A nanobody against a DUF2969 domain-containing protein

An aspartate sits near the start of a helix in our target, a DUF2969 domain-containing protein from Lactobacillaceae. Along with a neighbouring strand, that helix formed the site for a 126-residue nanobody.

The target sequence: MSKKKQNIDVNLDEKKNSKGEVVQTLKIGSELIGEITTKESGMVADYRHKKTFPVKTVDEGIQMLISEYNLHH

The starting nanobody: QVQLQESGGGLVQAGGSLRLSCAASERTDSIKRMGWFRQGPGKEREFAAAIILDYGVTYYADSVKGRFTISRDNDKNTVYLQMNSLKPDDTAVYYCAAQTDEGFNFYRTEKEYDYWGQGTQVTVSS

Computed backbone of the complex, before any changes:
Amino acid sequence: MSKKKQNIDVNLDEKKNSKGEVVQTLKIGSELIGEITTKESGMVADYRHKKTFPVKTVDEGIQMLISEYNLHH
Amino acid sequence: QVQLQESGGGLVQAGGSLRLSCAASERTDSIKRMGWFRQGPGKEREFAAAIILDYGVTYYADSVKGRFTISRDNDKNTVYLQMNSLKPDDTAVYYCAAQTDEGFNFYRTEKEYDYWGQGTQVTVSS
Repeated sequence: MSKKKQNIDVNLDEKKNSKGEVVQTLKIGSELIGEITTKESGMVADYRHKKTFPVKTVDEGIQMLISEYNLHH
Repeated sequence: QVQLQESGGGLVQAGGSLRLSCAASERTDSIKRMGWFRQGPGKEREFAAAIILDYGVTYYADSVKGRFTISRDNDKNTVYLQMNSLKPDDTAVYYCAAQTDEGFNFYRTEKEYDYWGQGTQVTVSS
């Protein structure tokens, strides 16, 4: 069985928080990298509850979160 | 201008597998995301899976998570949908969709995609 040779999957999921705001979660495997929350005041990417970035789009949020992950990995 | 051609649909028994392909007429470096939607009998068209081509980031509807896998072949301008453990409820016309614009807001709606294939029928018998 060669499952250990597979590349790490990067997965994006979508949910709503208790305020009804849309939250995209970014994971590698089962490990949460961060969340991108769309608020009335703007969109915010949150790296593992340690660091936040205002972003204009989900693409920008994903880029910022992946960059932070690579910097601390 | 992007044109999409689906293939791989067909008839399969429950528990079986199928692999759908979607070939794009344009180089994949101009396409930013591709995805699959499906429309079952008497239902609205719904999101199934998508991939952001720059990073290979995938997203799935809850109904297919763990059973379907979207992947890409950048050299051939093709994305694939591997469908395993198929159920009768997976019976649908499957549509490939694509978007070339950067800076998308990821919503699982048809309005986020400007380019569409004509669909391929998947029928899962019980």

All structures and binding outcomes here were computed, and none was measured. Numbering runs sequentially along each chain, with no antibody scheme applied.

The aspartate is target D59. At the start it was hydrogen-bonded to the backbone of G103 and F104, in the binder's CDR3. In CDR2, Y55 lay against the target helix, while V57, T58 and Y59 followed the target strand from V10 to L12. Framework K65 formed a salt bridge with target D13. Mutations are all in the binder, and each mutant was compared with the parent, meaning the best design so far.

Y55→S weakened the modelled interaction. The tyrosine had rested on target Q63 and I66, and with serine the binder could not be placed reliably. A small polar side chain probably covers too little of that helix face.

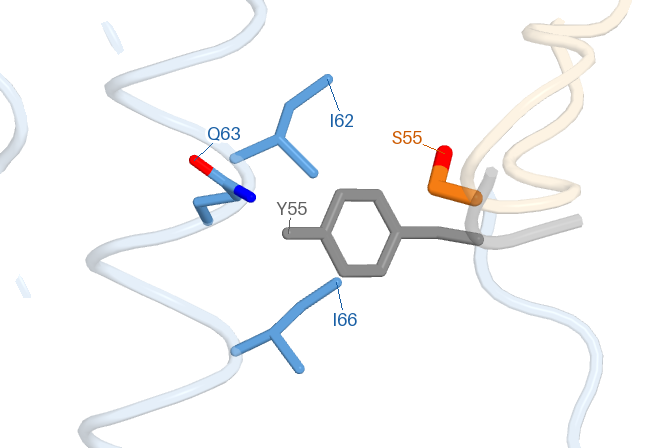
Y55→S near target I62, Q63 and I66, with the old side chain in gray, the new one in orange and target residues in blue. Dashes in these pictures mark polar contacts in a single prediction; only those that persist from model to model count as bonds in the text.

With Y55→D + G103→D, predicted affinity fell sharply, and the binding mode was again uncertain. One carboxylate replaced the ring beside target I66, and the other replaced the glycine bonded to target D59. Charge beside a hydrophobic residue and repulsion between acids could both have contributed.

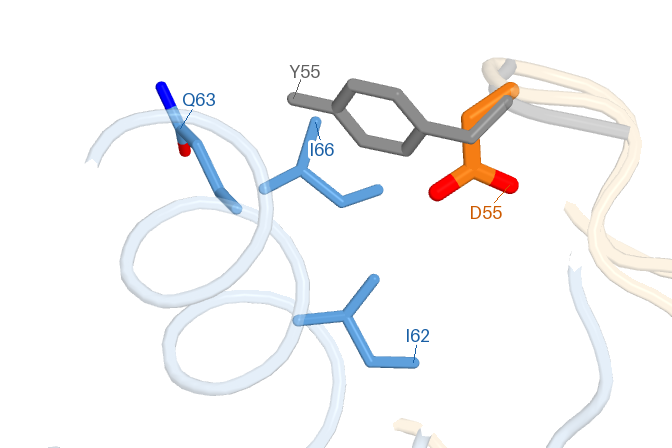
Y55→D laid onto the parent's pose, near target I62, Q63 and I66.

G103→V + F104→L made a poorer predicted binder. Both original residues had bonded to target D59 through their backbones, and the mutant gave no dependable complex. Valine may have constrained the loop, or leucine may have fitted less well than the ring.

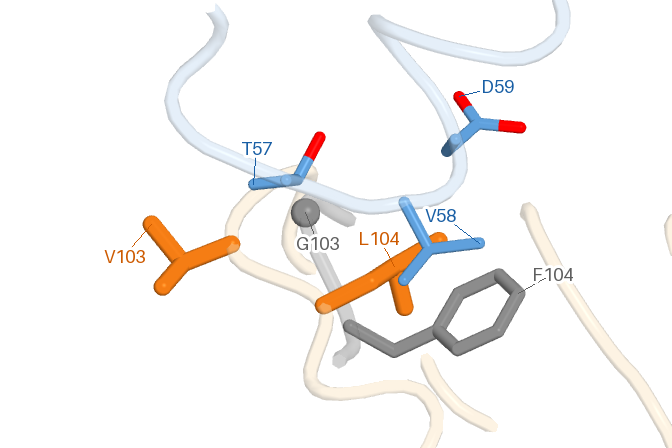
G103→V + F104→L near target T57, V58 and D59.

K32→R + F106→L brought a predicted gain and became the parent. In CDR1, the lysine had made no lasting contact, whereas arginine formed a salt bridge with target D59 and leaned on Q63, plausibly thanks to its longer reach. L106 gave up the phenylalanine's faint contact with target E14, which binder Y107 now lay against. The bridge is an attractive explanation, though the mutations came together.

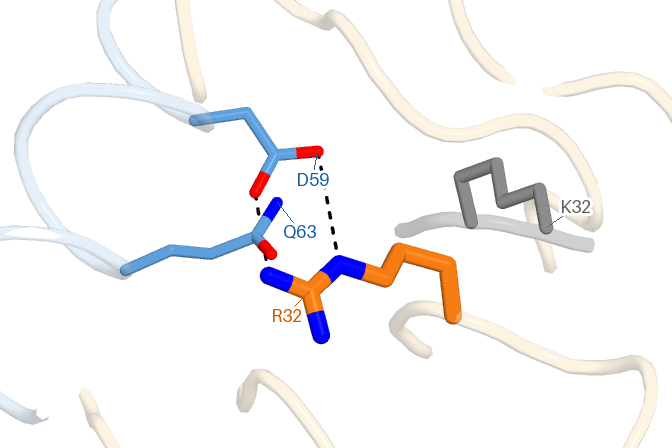
K32→R with target D59 and Q63.

G56→N + Y107→M made the modelled interaction much stronger, and both were carried forward. Glycine had grazed target I8 and V10, and asparagine brushed the whole stretch from N7 to V10. Methionine kept the tyrosine's contacts with target L12 and E14 and added Q24, perhaps because a flexible chain settles more easily there. Binder V57 also traded target L26 for L12. Neither mutation can take the credit alone.

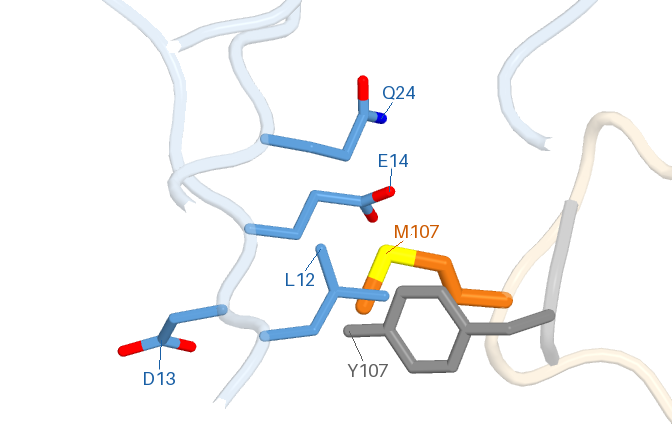
Y107→M among target L12, D13, E14 and Q24.

T58→P + Y59→F was a large predicted loss. Threonine had paired its backbone with target V10 and L12, but proline, which has no amide hydrogen to donate, only skimmed the strand. F59 spread from target L12 to D13 and E14, while CDR3 lost its backbone bonds to target D59. Broken strand pairing seems the likeliest cause.

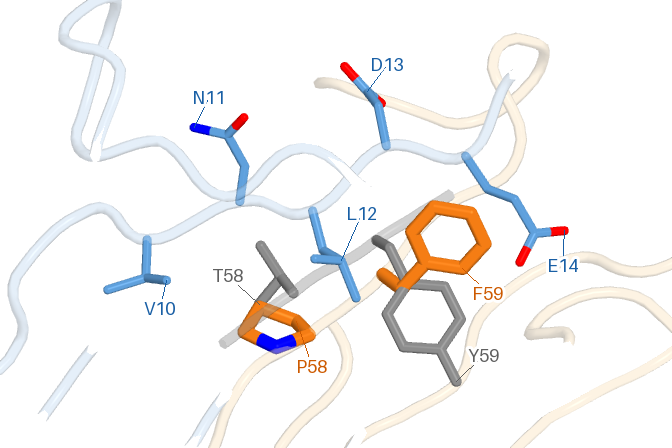
T58→P + Y59→F along target V10 through E14.

The predicted effect of V57→H + F104→R was strongly negative, and no trustworthy complex emerged. Valine had sat against target V10 and L12, and phenylalanine against D59 and I62. Both hydrophobic side chains became polar, so even an arginine near the target's aspartate was evidently not enough.

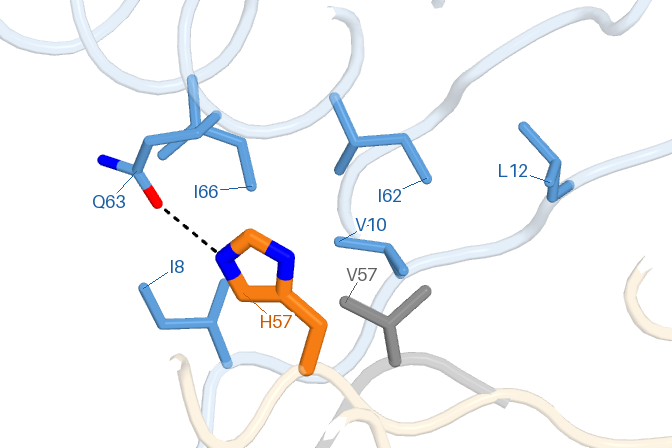
V57→H with target I8, V10, L12, I62, Q63 and I66.

For Y55→L + G103→R, predicted affinity dropped steeply. The binder moved, and leucine met target I62 and Q63 where tyrosine had met I8 and I66. R103 made no stable contact, and neither it nor F104 kept a backbone bond to target D59. Binder R33 gained a salt bridge to that aspartate, apparently a poor exchange.

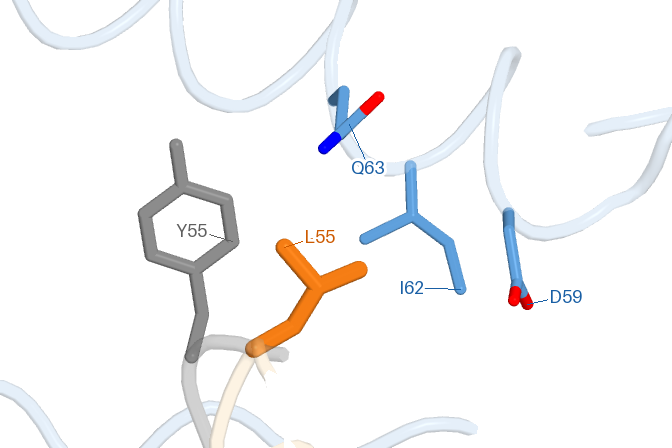
Y55→L near target D59, I62 and Q63, with the parent laid onto the new pose.

Y55→F + N105→V gave a weaker modelled interaction. In a displaced complex, F55 left target I8 and lay along the helix from D59 to I66. N105 had touched target T57 and bonded to the backbone of V58, whereas V105 made a backbone bond to Q24. The CDR3 bonds to target D59 went too, suggesting that the asparagine may have helped position the loop.

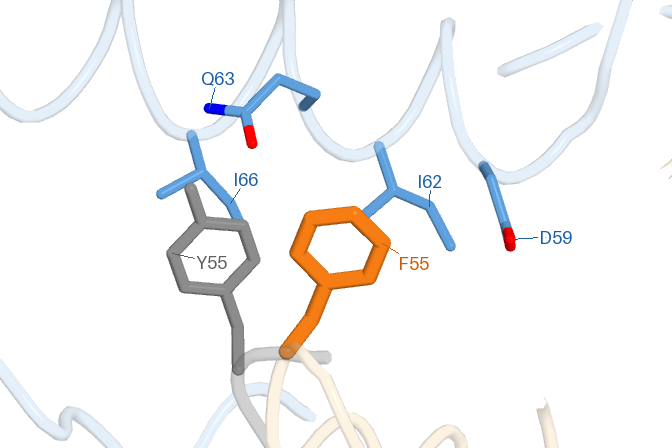
Y55→F beside target D59, I62, Q63 and I66, with the parent laid onto the new pose.

Predicted affinity fell with R32→K + D54→N. Lysine only grazed target D59, without arginine's salt bridge or its contact with Q63, and binder G103 lost its bond to the aspartate. Position 54 held no lasting contact before or after, which points toward the arginine as the more important loss.

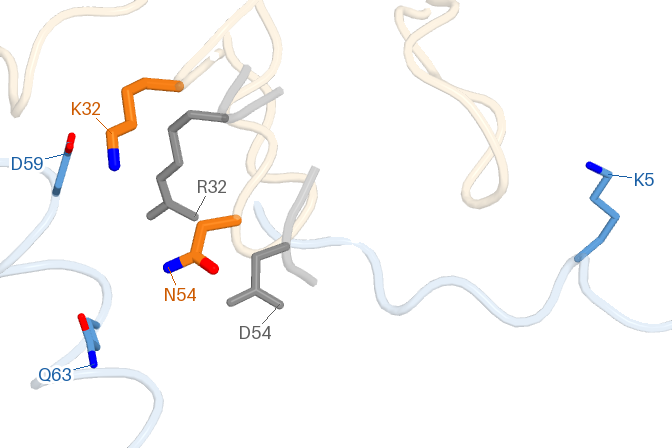
R32→K + D54→N with target K5, D59 and Q63.

F104→Y alone made a far poorer predicted binder. Phenylalanine had lain against target D59 and I62, with backbone bonds to V58 and D59. Tyrosine still touched V58 and D59 but lost those bonds and I62, and binder G103 and N105 lost their bonds to the helix as well. The spot seems to have little tolerance for an added hydroxyl.

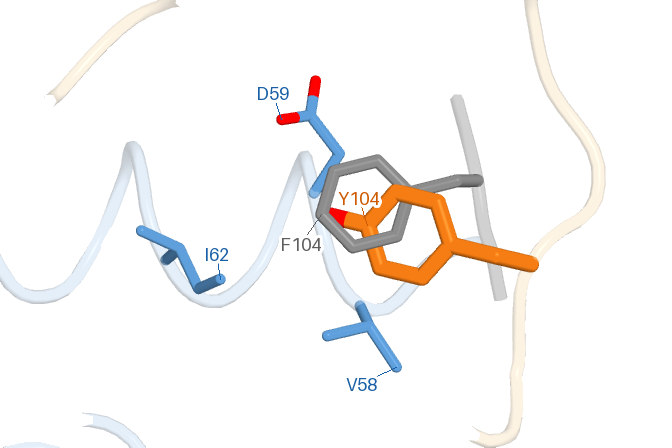
F104→Y beside target V58, D59 and I62.

Y59→L had a negative predicted effect. Leucine kept the tyrosine's contact with target L12 and added D13, while binder M107 lost touch with target Q24. Those small changes do not clearly explain the result.

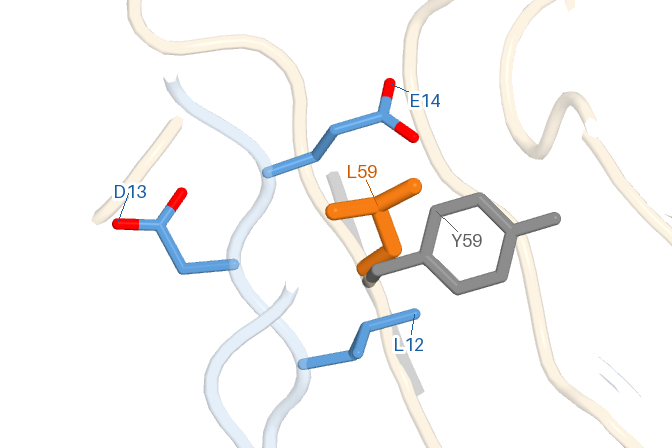
Y59→L with target L12, D13 and E14.

R32→G + T58→F weakened the modelled interaction greatly, leaving no credible placement. Glycine removed the side chain that bridged to target D59, and a bulky ring replaced the threonine paired with the target strand. Either could have been responsible.

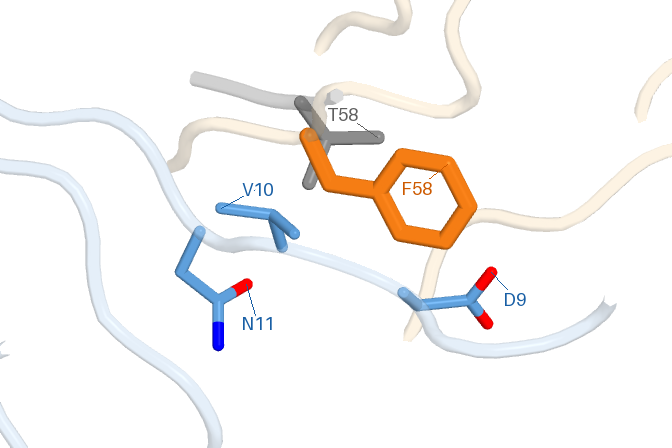
T58→F near target D9, V10 and N11.

R32→T + F104→Y was also a large predicted loss. Threonine made no steady link to target D59, and Y104 touched that residue without the former backbone bonds or the contact with I62. The binder moved, and its N105 left target T57 and V58. Since F104→Y had been very costly alone, the threonine's share is unclear.

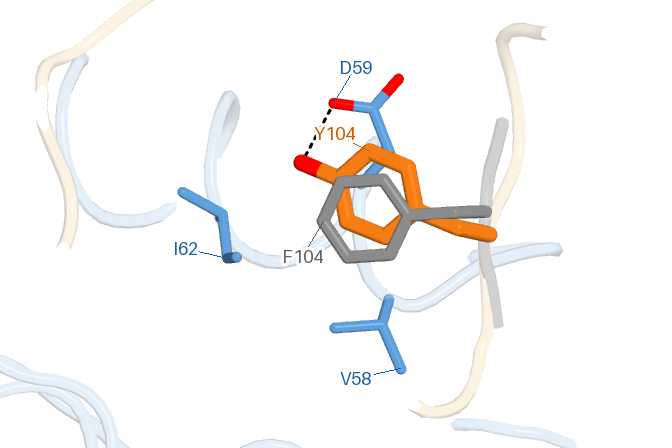
F104→Y, from the double mutant, near target V58, D59 and I62.

With N56→G + M107→G, predicted affinity fell a long way and the complex became uncertain. The side chains facing target N7 to V10 and target L12, E14 and Q24 were both gone. Earlier parents had managed with G56, so emptying position 107 is the more suspect change.

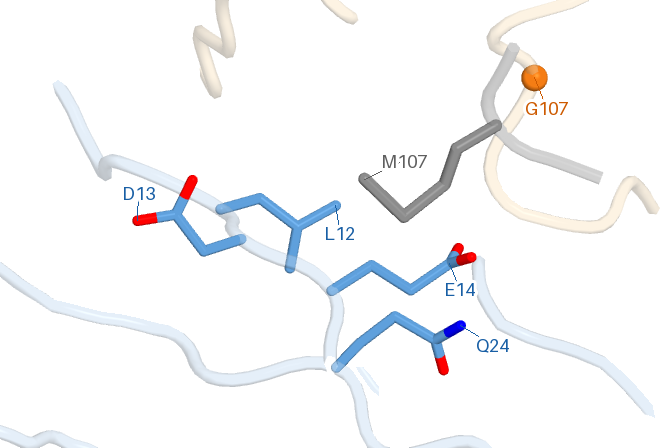
M107→G near target L12, D13, E14 and Q24.

T58→I made a better predicted binder and was kept as the parent. Isoleucine preserved the backbone pairing with target V10 and L12, gave up a hydrogen bond to N11, and lay against D9 and N11. Binder N56 now bonded to target D9 and the backbone of V10, and binder D62 was no longer close to the like-charged target D13. A β-branched side chain with more nonpolar surface probably suits this strand pairing.

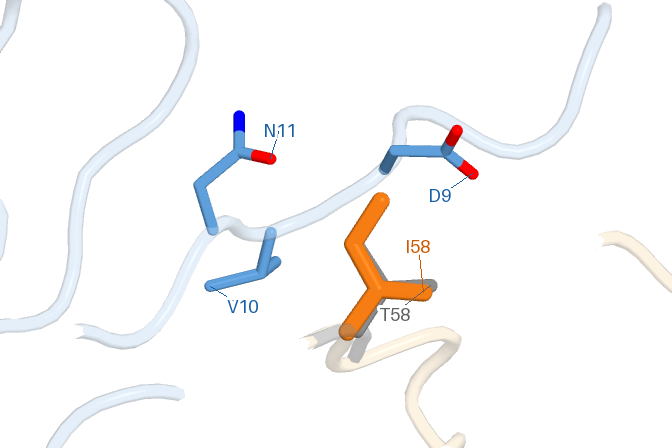
T58→I with target D9, V10 and N11.

D29→S left predicted affinity essentially unchanged, so the parent stayed. Neither residue at this CDR1 position made lasting contact with the target.

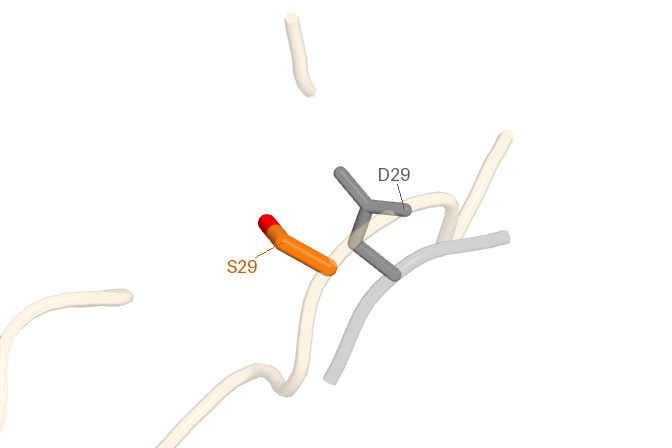
D29→S, with no target residue close enough to be drawn.

The best design carried K32→R + G56→N + T58→I + F106→L + Y107→M. It was a far better predicted binder than the start, with a confidently modelled interface.

Its sequence: QVQLQESGGGLVQAGGSLRLSCAASERTDSIRRMGWFRQGPGKEREFAAAIILDYNVIYYADSVKGRFTISRDNDKNTVYLQMNSLKPDDTAVYYCAAQTDEGFNLMRTEKEYDYWGQGTQVTVSS

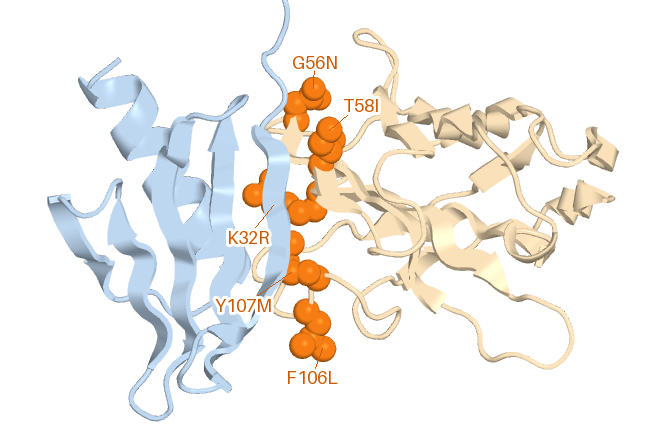
The final complex, with the target in pale blue, the binder in pale orange and side chains that differ from the start as orange spheres.

So what does this target want? On the helix, the predictions favor a binder that surrounds target D59, with a salt bridge from R32 and backbone bonds from G103 and F104. They favor phenylalanine at 104 against target I62, N105 bonded to the backbone of target V58, and tyrosine at 55 against target I66.

Along the strand, they favor CDR2 pairing its backbone with target V10 and L12, with asparagine at 56 and β-branched, nonpolar residues at 57 and 58. Binder Y59 and M107 cover target L12, and K65 answers the charge of target D13.

The clearest things to avoid, by these predictions, are tyrosine at 104, serine at 55 and leucine at 59, each tested alone. Paired mutations also argue, less directly, against proline or a large ring at 58, any side chain at 103, and giving up R32 or the bulk at 107.